# Minibinder variants against a Ner winged helix-turn-helix protein

The target is a bacterial Ner winged helix-turn-helix DNA-binding domain-containing protein.

Target sequence: MATLQPPKKDAERRAWIKYQLELRGYNFASIARELGVDRSAPKSVFSKHYPKMERAIAERLGLTAEELWPERYPTGEQITRKRRSRQ

Starting binder: SSIKEEMRKIKEKRLDKILFKGLEILDMMEDGFENEIDKLNISDKEKEELYEKVQKTFLEMGKALHKIRNELLNA

This is the structural model for those sequences.
Amino acid sequence: MATLQPPKKDAERRAWIKYQLELRGYNFASIARELGVDRSAPKSVFSKHYPKMERAIAERLGLTAEELWPERYPTGEQITRKRRSRQ
Amino acid sequence: SSIKEEMRKIKEKRLDKILFKGLEILDMMEDGFENEIDKLNISDKEKEELYEKVQKTFLEMGKALHKIRNELLNA
């Protein structure tokens, strides 16, 4: 598995996630079907906090939702709206 | 770390920036094709077959971008 460091910018991160899912044989339609939601529902994850969908996507990538969207899962030490992760 | 390792890290960051932009362009193109498929007056089964073909094509393009990135990094 290549280094999985998702891009930080929203549009790049969306494209990277889509590519990584497709590489593994998944797509948003199949994830929606497995979760029992409308075919269009997964796209909402890119505009708002959607924990169930975030976890479903992350699991298929071998990551946690926090690793993909760290700005959406603050810790006790980082309850802020940070734009950038540490290197 | 050595100077060579630092130069490689800089090269990798530059190549990844190009790769991520390329993936973004592919995603926009794939979205465009899928939106046009949505508009067709054909059955849902026929649409699904077209979505699969489009997805496979763009996956192969994404793989090609990744392959080029790896070749350039290791050149």
């Amino acid at each position: 598995m290549a280094t999985l460091q998702p891009p930080k910018k929203d549009a790049e991160r969306r494209a990277w996630i889509k590519y990584q899912l497709e590489l593994r044989g998944y797509n948003f339609a199949s994830i929606a079907r497995e979760l029992g939601v409308d075919r269009s529902a997964p796209k909402s994850v890119f505009s708002k906090h959607y924990p169930k969908m975030e976890r479903a996507i992350a699991e298929r990538l071998g990551l946690t939702a926090e690793e993909l969207w760290p700005e959406r899962y603050p810790t006790g030490e980082q309850i802020t709206r940070k734009r950038r992760s540490r290197q | 770390s050595s100077i060579k390792e630092e130069m490689r890290k800089i090269k990798e960051k530059r190549l990844d920036k190009i790769l991520f932009k390329g993936l973004e362009i592919l995603d926009m193109m794939e979205d465009g094709f899928e939106n046009e498929i949505d508009k067709l007056n054909i059955s849902d089964k026929e649409k699904e077959e077209l979505y699969e073909k489009v997805q496979k094509t763009f996956l192969e393009m994404g793989k090609a971008l990744h392959k080029i990135r790896n070749e350039l990094l290791n050149a």

All structures here are computer models, and every effect on binding is predicted from them rather than measured.

## Leu23→Asn + Glu48→Asp

In simulations, this variant binds less favorably than the template, meaning the best design so far (here, the starting binder). In the template, binder Leu23 rests against target Tyr19, and binder Glu48 forms a salt bridge with target Arg39. The variant cannot be placed reliably on the target. Asparagine may suit an aromatic neighbor poorly, and the shorter aspartate may alter the bridge, but the two effects cannot be separated.

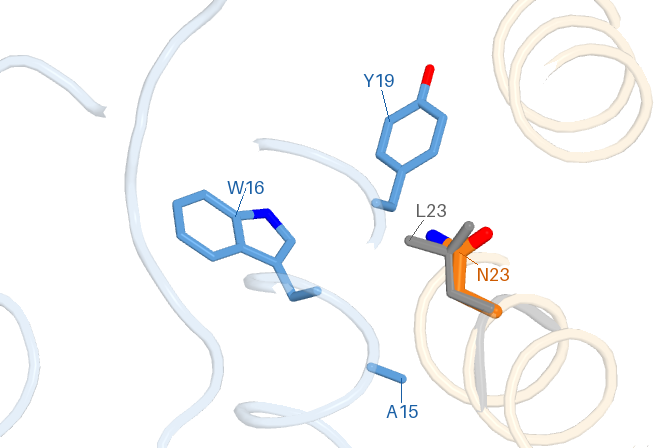
Leu23→Asn overlaid on the template's pose, with the old side chain gray, the new one orange and target Ala15, Trp16 and Tyr19 blue. Each close-up shows one of several predicted models, with close polar atoms joined by dashes; the text goes by what most predictions agree on, which may be fewer bonds.

## Glu24→Asp + Gln55→His

This variant's predicted binding underperforms the template. Binder Glu24 touches target Ala11 and lies near the like-charged target Glu12, while binder Gln55 meets target Glu22 and hydrogen-bonds to target Asn27. No dependable pose emerges for the variant. Aspartate leaves the negative charge in place, and a rigid histidine ring may not reproduce glutamine's hydrogen bond.

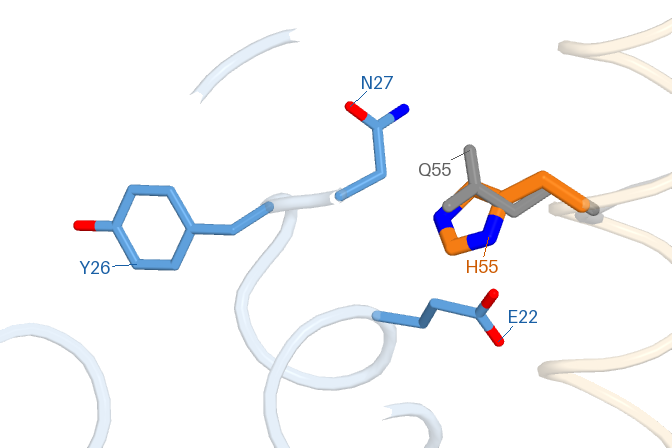
Gln55→His overlaid on the template's pose, with target Glu22, Tyr26 and Asn27.

## Tyr51→Lys

The computed consequence of Tyr51→Lys is greatly strengthened binding, and this variant becomes the template. Tyr51, on the binder's second helix, lies against target Arg39, whereas Lys51 has no lasting contact with the target. The hydrogen bond from binder Gln55 to target Asn27 also disappears. These losses do not explain the gain, though they suggest that neither contact is essential.

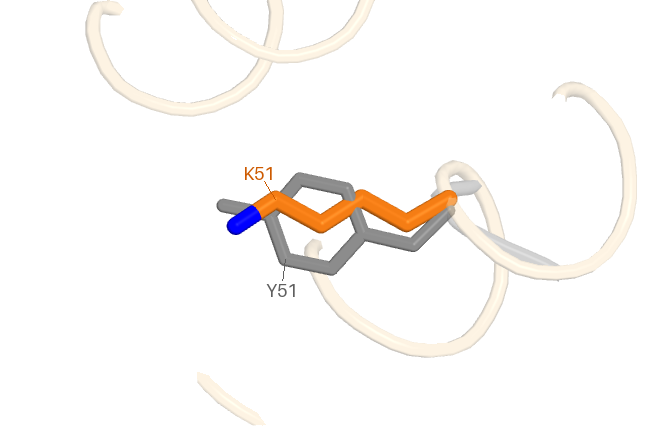
Tyr51→Lys with the old binder overlaid on the new pose, where no target residue is close enough to draw.

## Glu52→Asp

In the modelled complex, the Glu52→Asp variant binds far less favorably than the template. Binder Glu52 makes no persistent target contact, yet shortening it leaves the pose uncertain. The contacts offer no explanation. Aspartate favors helices less than glutamate does, which could matter in this setting.

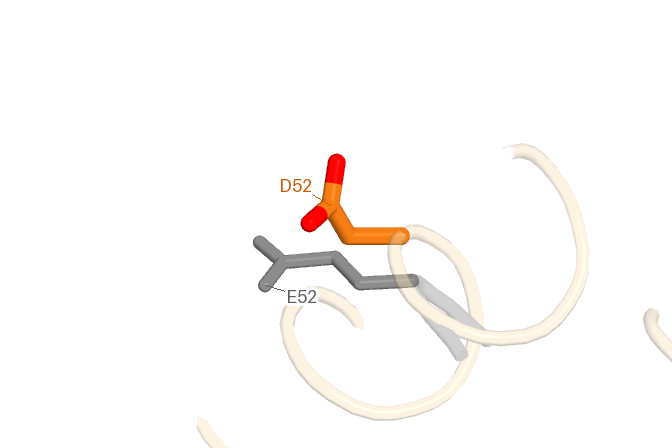
Glu52→Asp, with no target residue near enough to show.

## Glu12→Asp + Leu19→Ile + Glu24→Ala

Predicted binding for this variant falls far short of the template. On the binder's first helix, Glu12 grazes target Ala2, Leu19 leans on target Leu4, and Glu24 contacts target Ala11 and Glu12. The variant has no well-defined pose. Alanine should relieve a charge repulsion, while aspartate and the β-branched isoleucine may suit the helix less well, but no single substitution can be blamed.

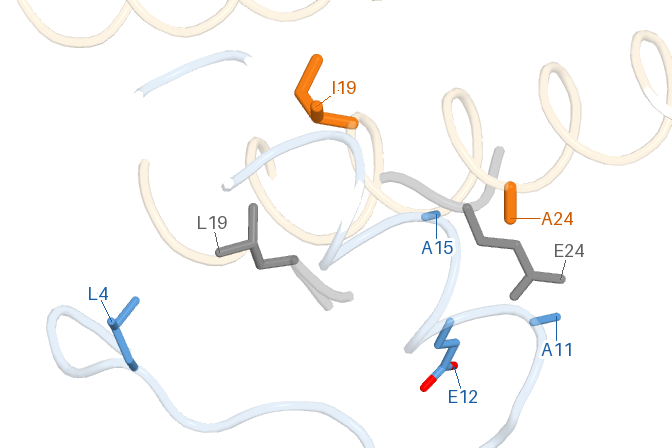
Glu24→Ala and Leu19→Ile, with target Leu4, Ala11, Glu12 and Ala15.

## Leu59→Phe

The predicted result of Leu59→Phe is weakened binding. Binder Leu59 sits against target Tyr19 and Glu22. Phenylalanine keeps both and reaches target Leu23, while binder Lys63 moves from that leucine to target Tyr19. The larger ring may be crowding out its neighbor in this template, so an added contact need not be a net gain.

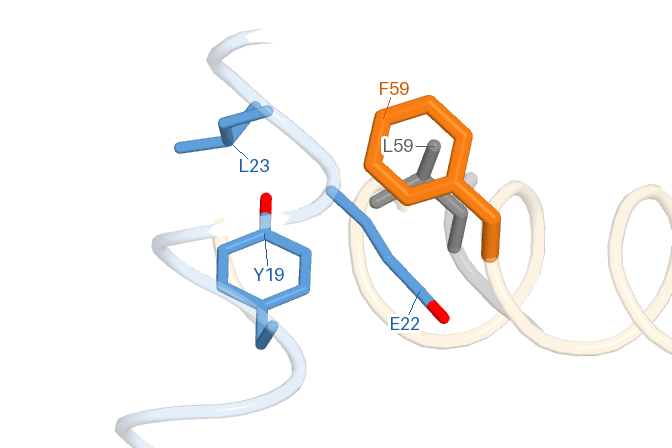
Leu59→Phe, with target Tyr19, Glu22 and Leu23.

## Leu23→Tyr

In simulations, the Leu23→Tyr variant binds much less favorably than the template. Binder Leu23 now nestles against target Trp16 and Tyr19, and with tyrosine in its place the model finds no convincing pose. The site probably needs a hydrophobic side chain of leucine's size and shape, which a long ring with a polar tip does not supply.

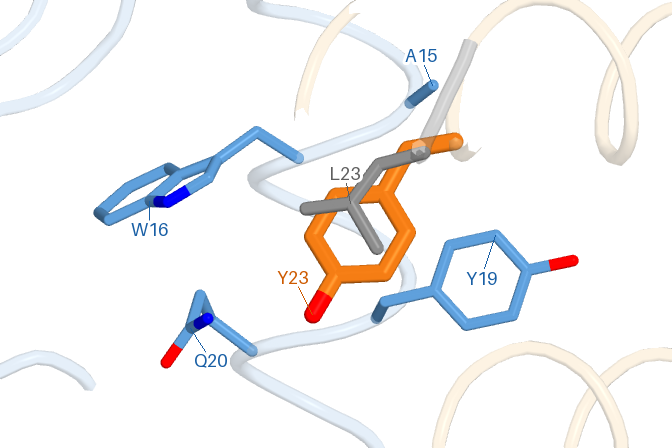
Leu23→Tyr, with target Ala15, Trp16, Tyr19 and Gln20.

## Arg8→Met + Leu23→Phe + Leu59→Phe

This variant's computed binding underperforms the template by a wide margin. Binder Arg8 has no regular target partner, but the two leucines together cover target Trp16, Tyr19 and Glu22. The variant's placement is unresolved. Two new rings around target Tyr19 may be too bulky, although the three substitutions are not tested apart here.

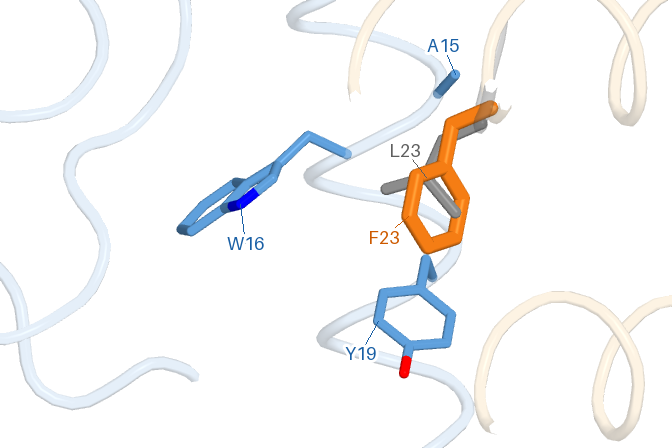
Leu23→Phe overlaid on the template's pose, with target Ala15, Trp16 and Tyr19.

## Gln55→Asn + Leu59→Phe

The expected consequence of this pair is greatly weakened binding. In the template, binder Gln55 makes no stable contact, and binder Leu59, a helical turn away, meets target Tyr19 and Glu22. The variant yields no trustworthy pose. Phe59 alone is already unfavorable in this template, and the contacts do not reveal what asparagine adds.

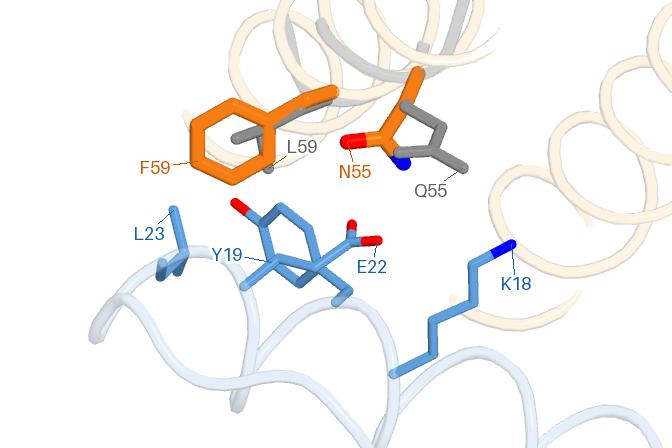
Leu59→Phe and Gln55→Asn overlaid on the template's pose, with target Lys18, Tyr19, Glu22 and Leu23.

## Arg8→Lys + Leu59→Asn

As modelled, this variant binds far less favorably than the template. Lysine keeps the charge at binder position 8, which has no consistent target contact. Asparagine puts a small polar group where binder Leu59 meets target Tyr19 and Glu22, and no reliable pose remains. Lost hydrophobic packing is the likelier cause, though it is not isolated.

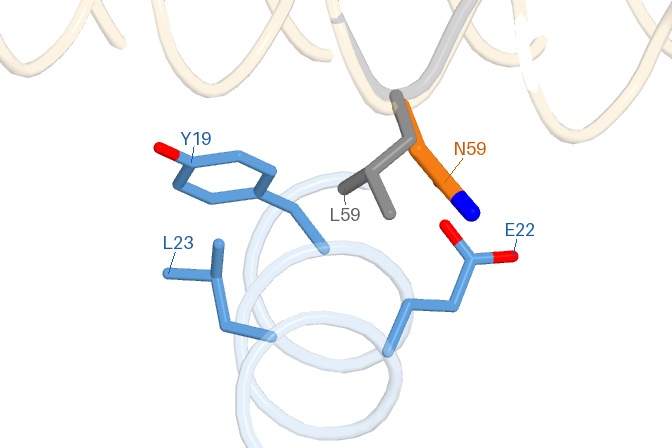
Leu59→Asn overlaid on the template's pose, with target Tyr19, Glu22 and Leu23.

## Arg8→Phe + Leu23→Val + Asp27→Phe

This variant's predicted binding lags far behind the template. Binder Asp27 forms salt bridges with target Arg14 and Lys18 and touches target Ala15. Phenylalanine cannot make those bridges, and valine at binder position 23 has less reach toward target Trp16 and Tyr19. Either could explain why the pose becomes uncertain, while binder Arg8 has no steady contact to lose.

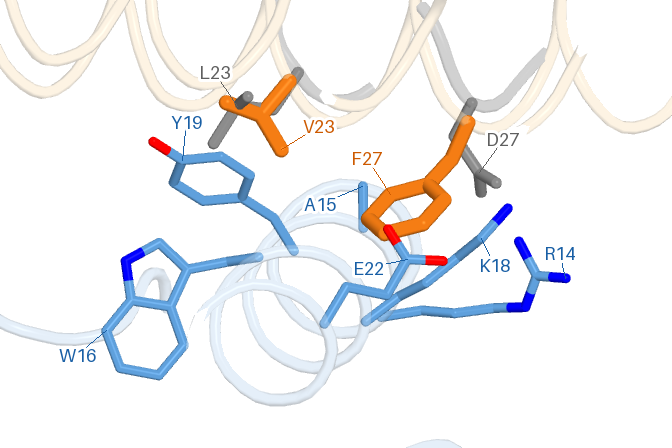
Asp27→Phe and Leu23→Val overlaid on the template's pose, with target Arg14, Ala15, Trp16, Lys18, Tyr19 and Glu22.

## Gln55→Asn + Gly62→Met + His66→Gln

The predicted effect of these substitutions is strengthened binding, and all three pass into the template. Binder Asn55 hydrogen-bonds to target Glu22, where glutamine had no firm partner. Met62 packs against target Tyr19, which glycine only brushed. Gln66 gives up histidine's hydrogen bond and packing with that tyrosine, and just skims target Tyr19 and Gln20. The new packing and hydrogen bond plausibly outweigh that loss, and methionine also favors a helix more than glycine does, but the credit belongs to the set.

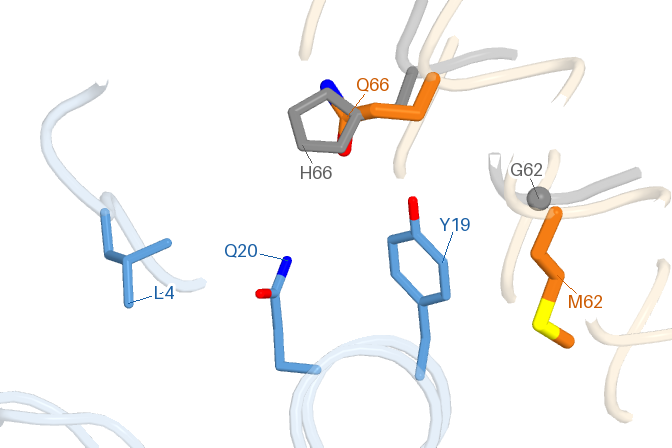
His66→Gln and Gly62→Met, with target Leu4, Tyr19 and Gln20.

## Arg8→Tyr

In simulations, the Arg8→Tyr variant binds about as favorably as the template, which stays unchanged. Neither side chain holds a contact with the target. A hydrogen bond appears between binder Glu12 and target Gln5, without evident benefit. Position 8 seems to lie outside the working interface.

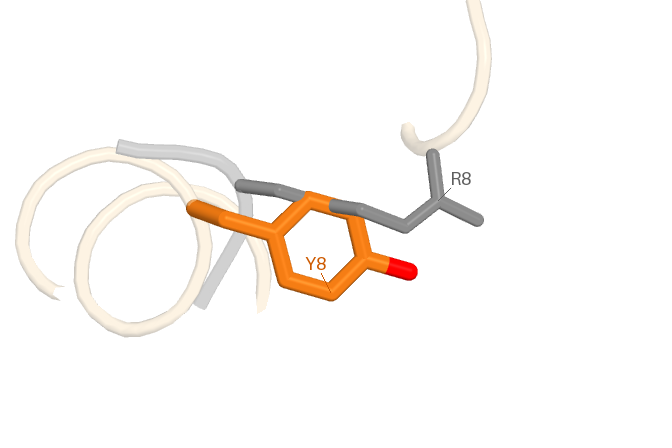
Arg8→Tyr, with no target residue within drawing distance.

## Glu24→Ala + Leu59→Phe

This variant's predicted binding outperforms the template, and it becomes the new template. Binder Ala24 loses the contact with target Ala11 but still touches target Glu12, now without a like charge. Binder Phe59 adds target Leu23 to its contacts with Tyr19 and Glu22. Phe59 alone was unfavorable in an earlier template, so the gain may come from charge relief, from the altered neighbors at binder positions 55, 62 and 66, or from both.

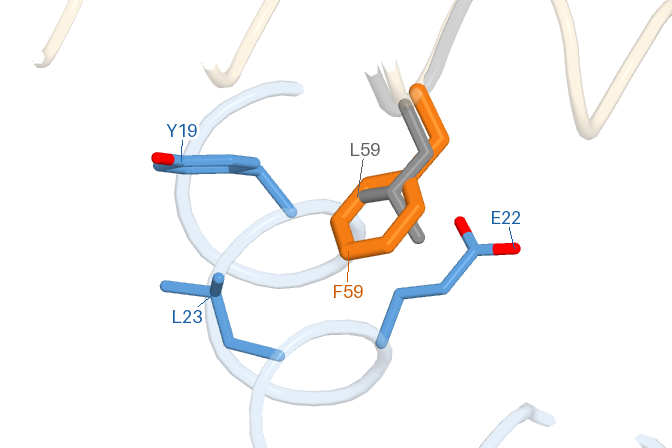
Leu59→Phe, with target Tyr19, Glu22 and Leu23.

## Glu12→Arg + Asp27→Pro + Phe59→Leu

The computed consequence of this combination is sharply weakened binding. Binder Glu12 has no lasting target contact here, and leucine at binder position 59 reverses the recent enlargement beside target Tyr19, Glu22 and Leu23. Proline removes the charge that pairs binder Asp27 with target Arg14 and Lys18, and it tends to break helices. That makes it the main suspect for the loss of a credible pose, though it is not tested alone.

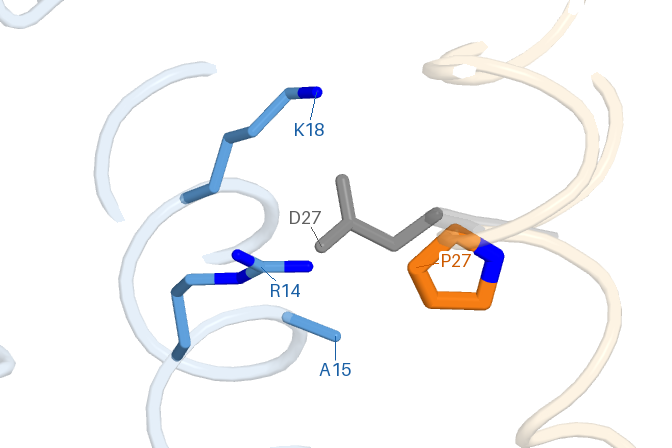
Asp27→Pro overlaid on the template's pose, with target Arg14, Ala15 and Lys18.

## Glu48→Asp + Glu52→Asp

In the modelled complex, this variant binds about as favorably as the template, so neither substitution is kept. Neither binder glutamate has a steady target contact. Asp48 gains a salt bridge with target Arg39, while Asp52 remains unpaired. The bridge may be worth little, or it may offset a cost of Asp52, which was very unfavorable alone in an earlier template.

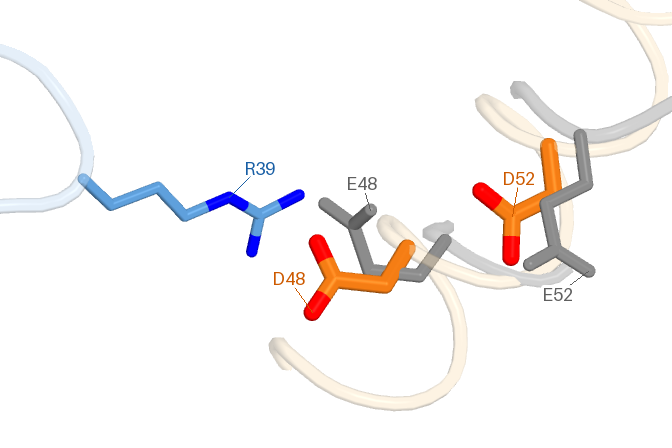
Glu48→Asp and Glu52→Asp, with target Arg39.

## Final design

The best design carries Glu24→Ala + Tyr51→Lys + Gln55→Asn + Leu59→Phe + Gly62→Met + His66→Gln. It is predicted to bind far more favorably than the starting binder, with a confidently modelled interface.

Final sequence: SSIKEEMRKIKEKRLDKILFKGLAILDMMEDGFENEIDKLNISDKEKEELKEKVNKTFFEMMKALQKIRNELLNA

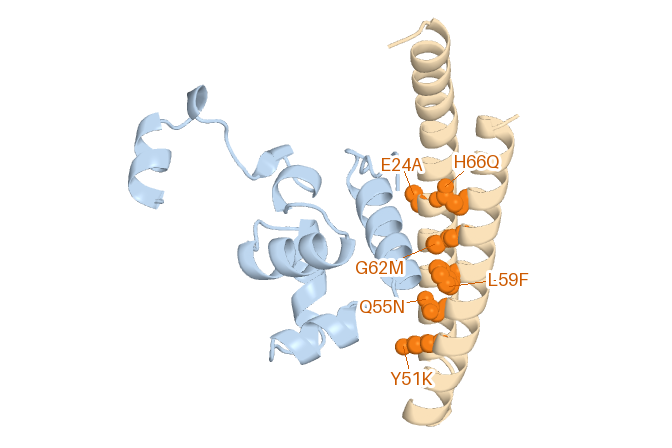
The final complex, with the target pale blue, the binder pale orange and side chains that differ from the start as orange spheres.

## What the target wants from a binder

The predictions favor hydrophobic packing around target Trp16 and Tyr19. Binder Phe20 covers target Pro7, Glu12 and Trp16, while binder Leu23 spans both aromatics. Every variant replacing that leucine fares worse, although only tyrosine is tested alone. From the second helix, binder Phe59, Met62 and Gln66 surround target Tyr19, and binder Phe59 and Lys63 meet target Leu23. Position 59 appears to need a hydrophobic residue, with the choice of leucine or phenylalanine depending on the rest of the binder.

The favored design also matches the target's charges. Acidic binder residues Asp27, Glu30 and Asp31 pair with target Arg14 and Lys18, binder Asn55 hydrogen-bonds to target Glu22, and a small neutral residue at binder position 24 faces target Glu12. Contacts with target Asn27 and Arg39 look dispensable, and lysine is strongly preferred to tyrosine at binder position 51, for reasons the contacts leave open.

The models argue against aromatic or polar replacements at binder position 23, losing the acid at 27, a small polar residue at 59, and Asp52 on its own. They also caution against discarding a substitution after one setting, since Ala24, Asn55 and Phe59 all appear in unfavorable variants as well as in the final design.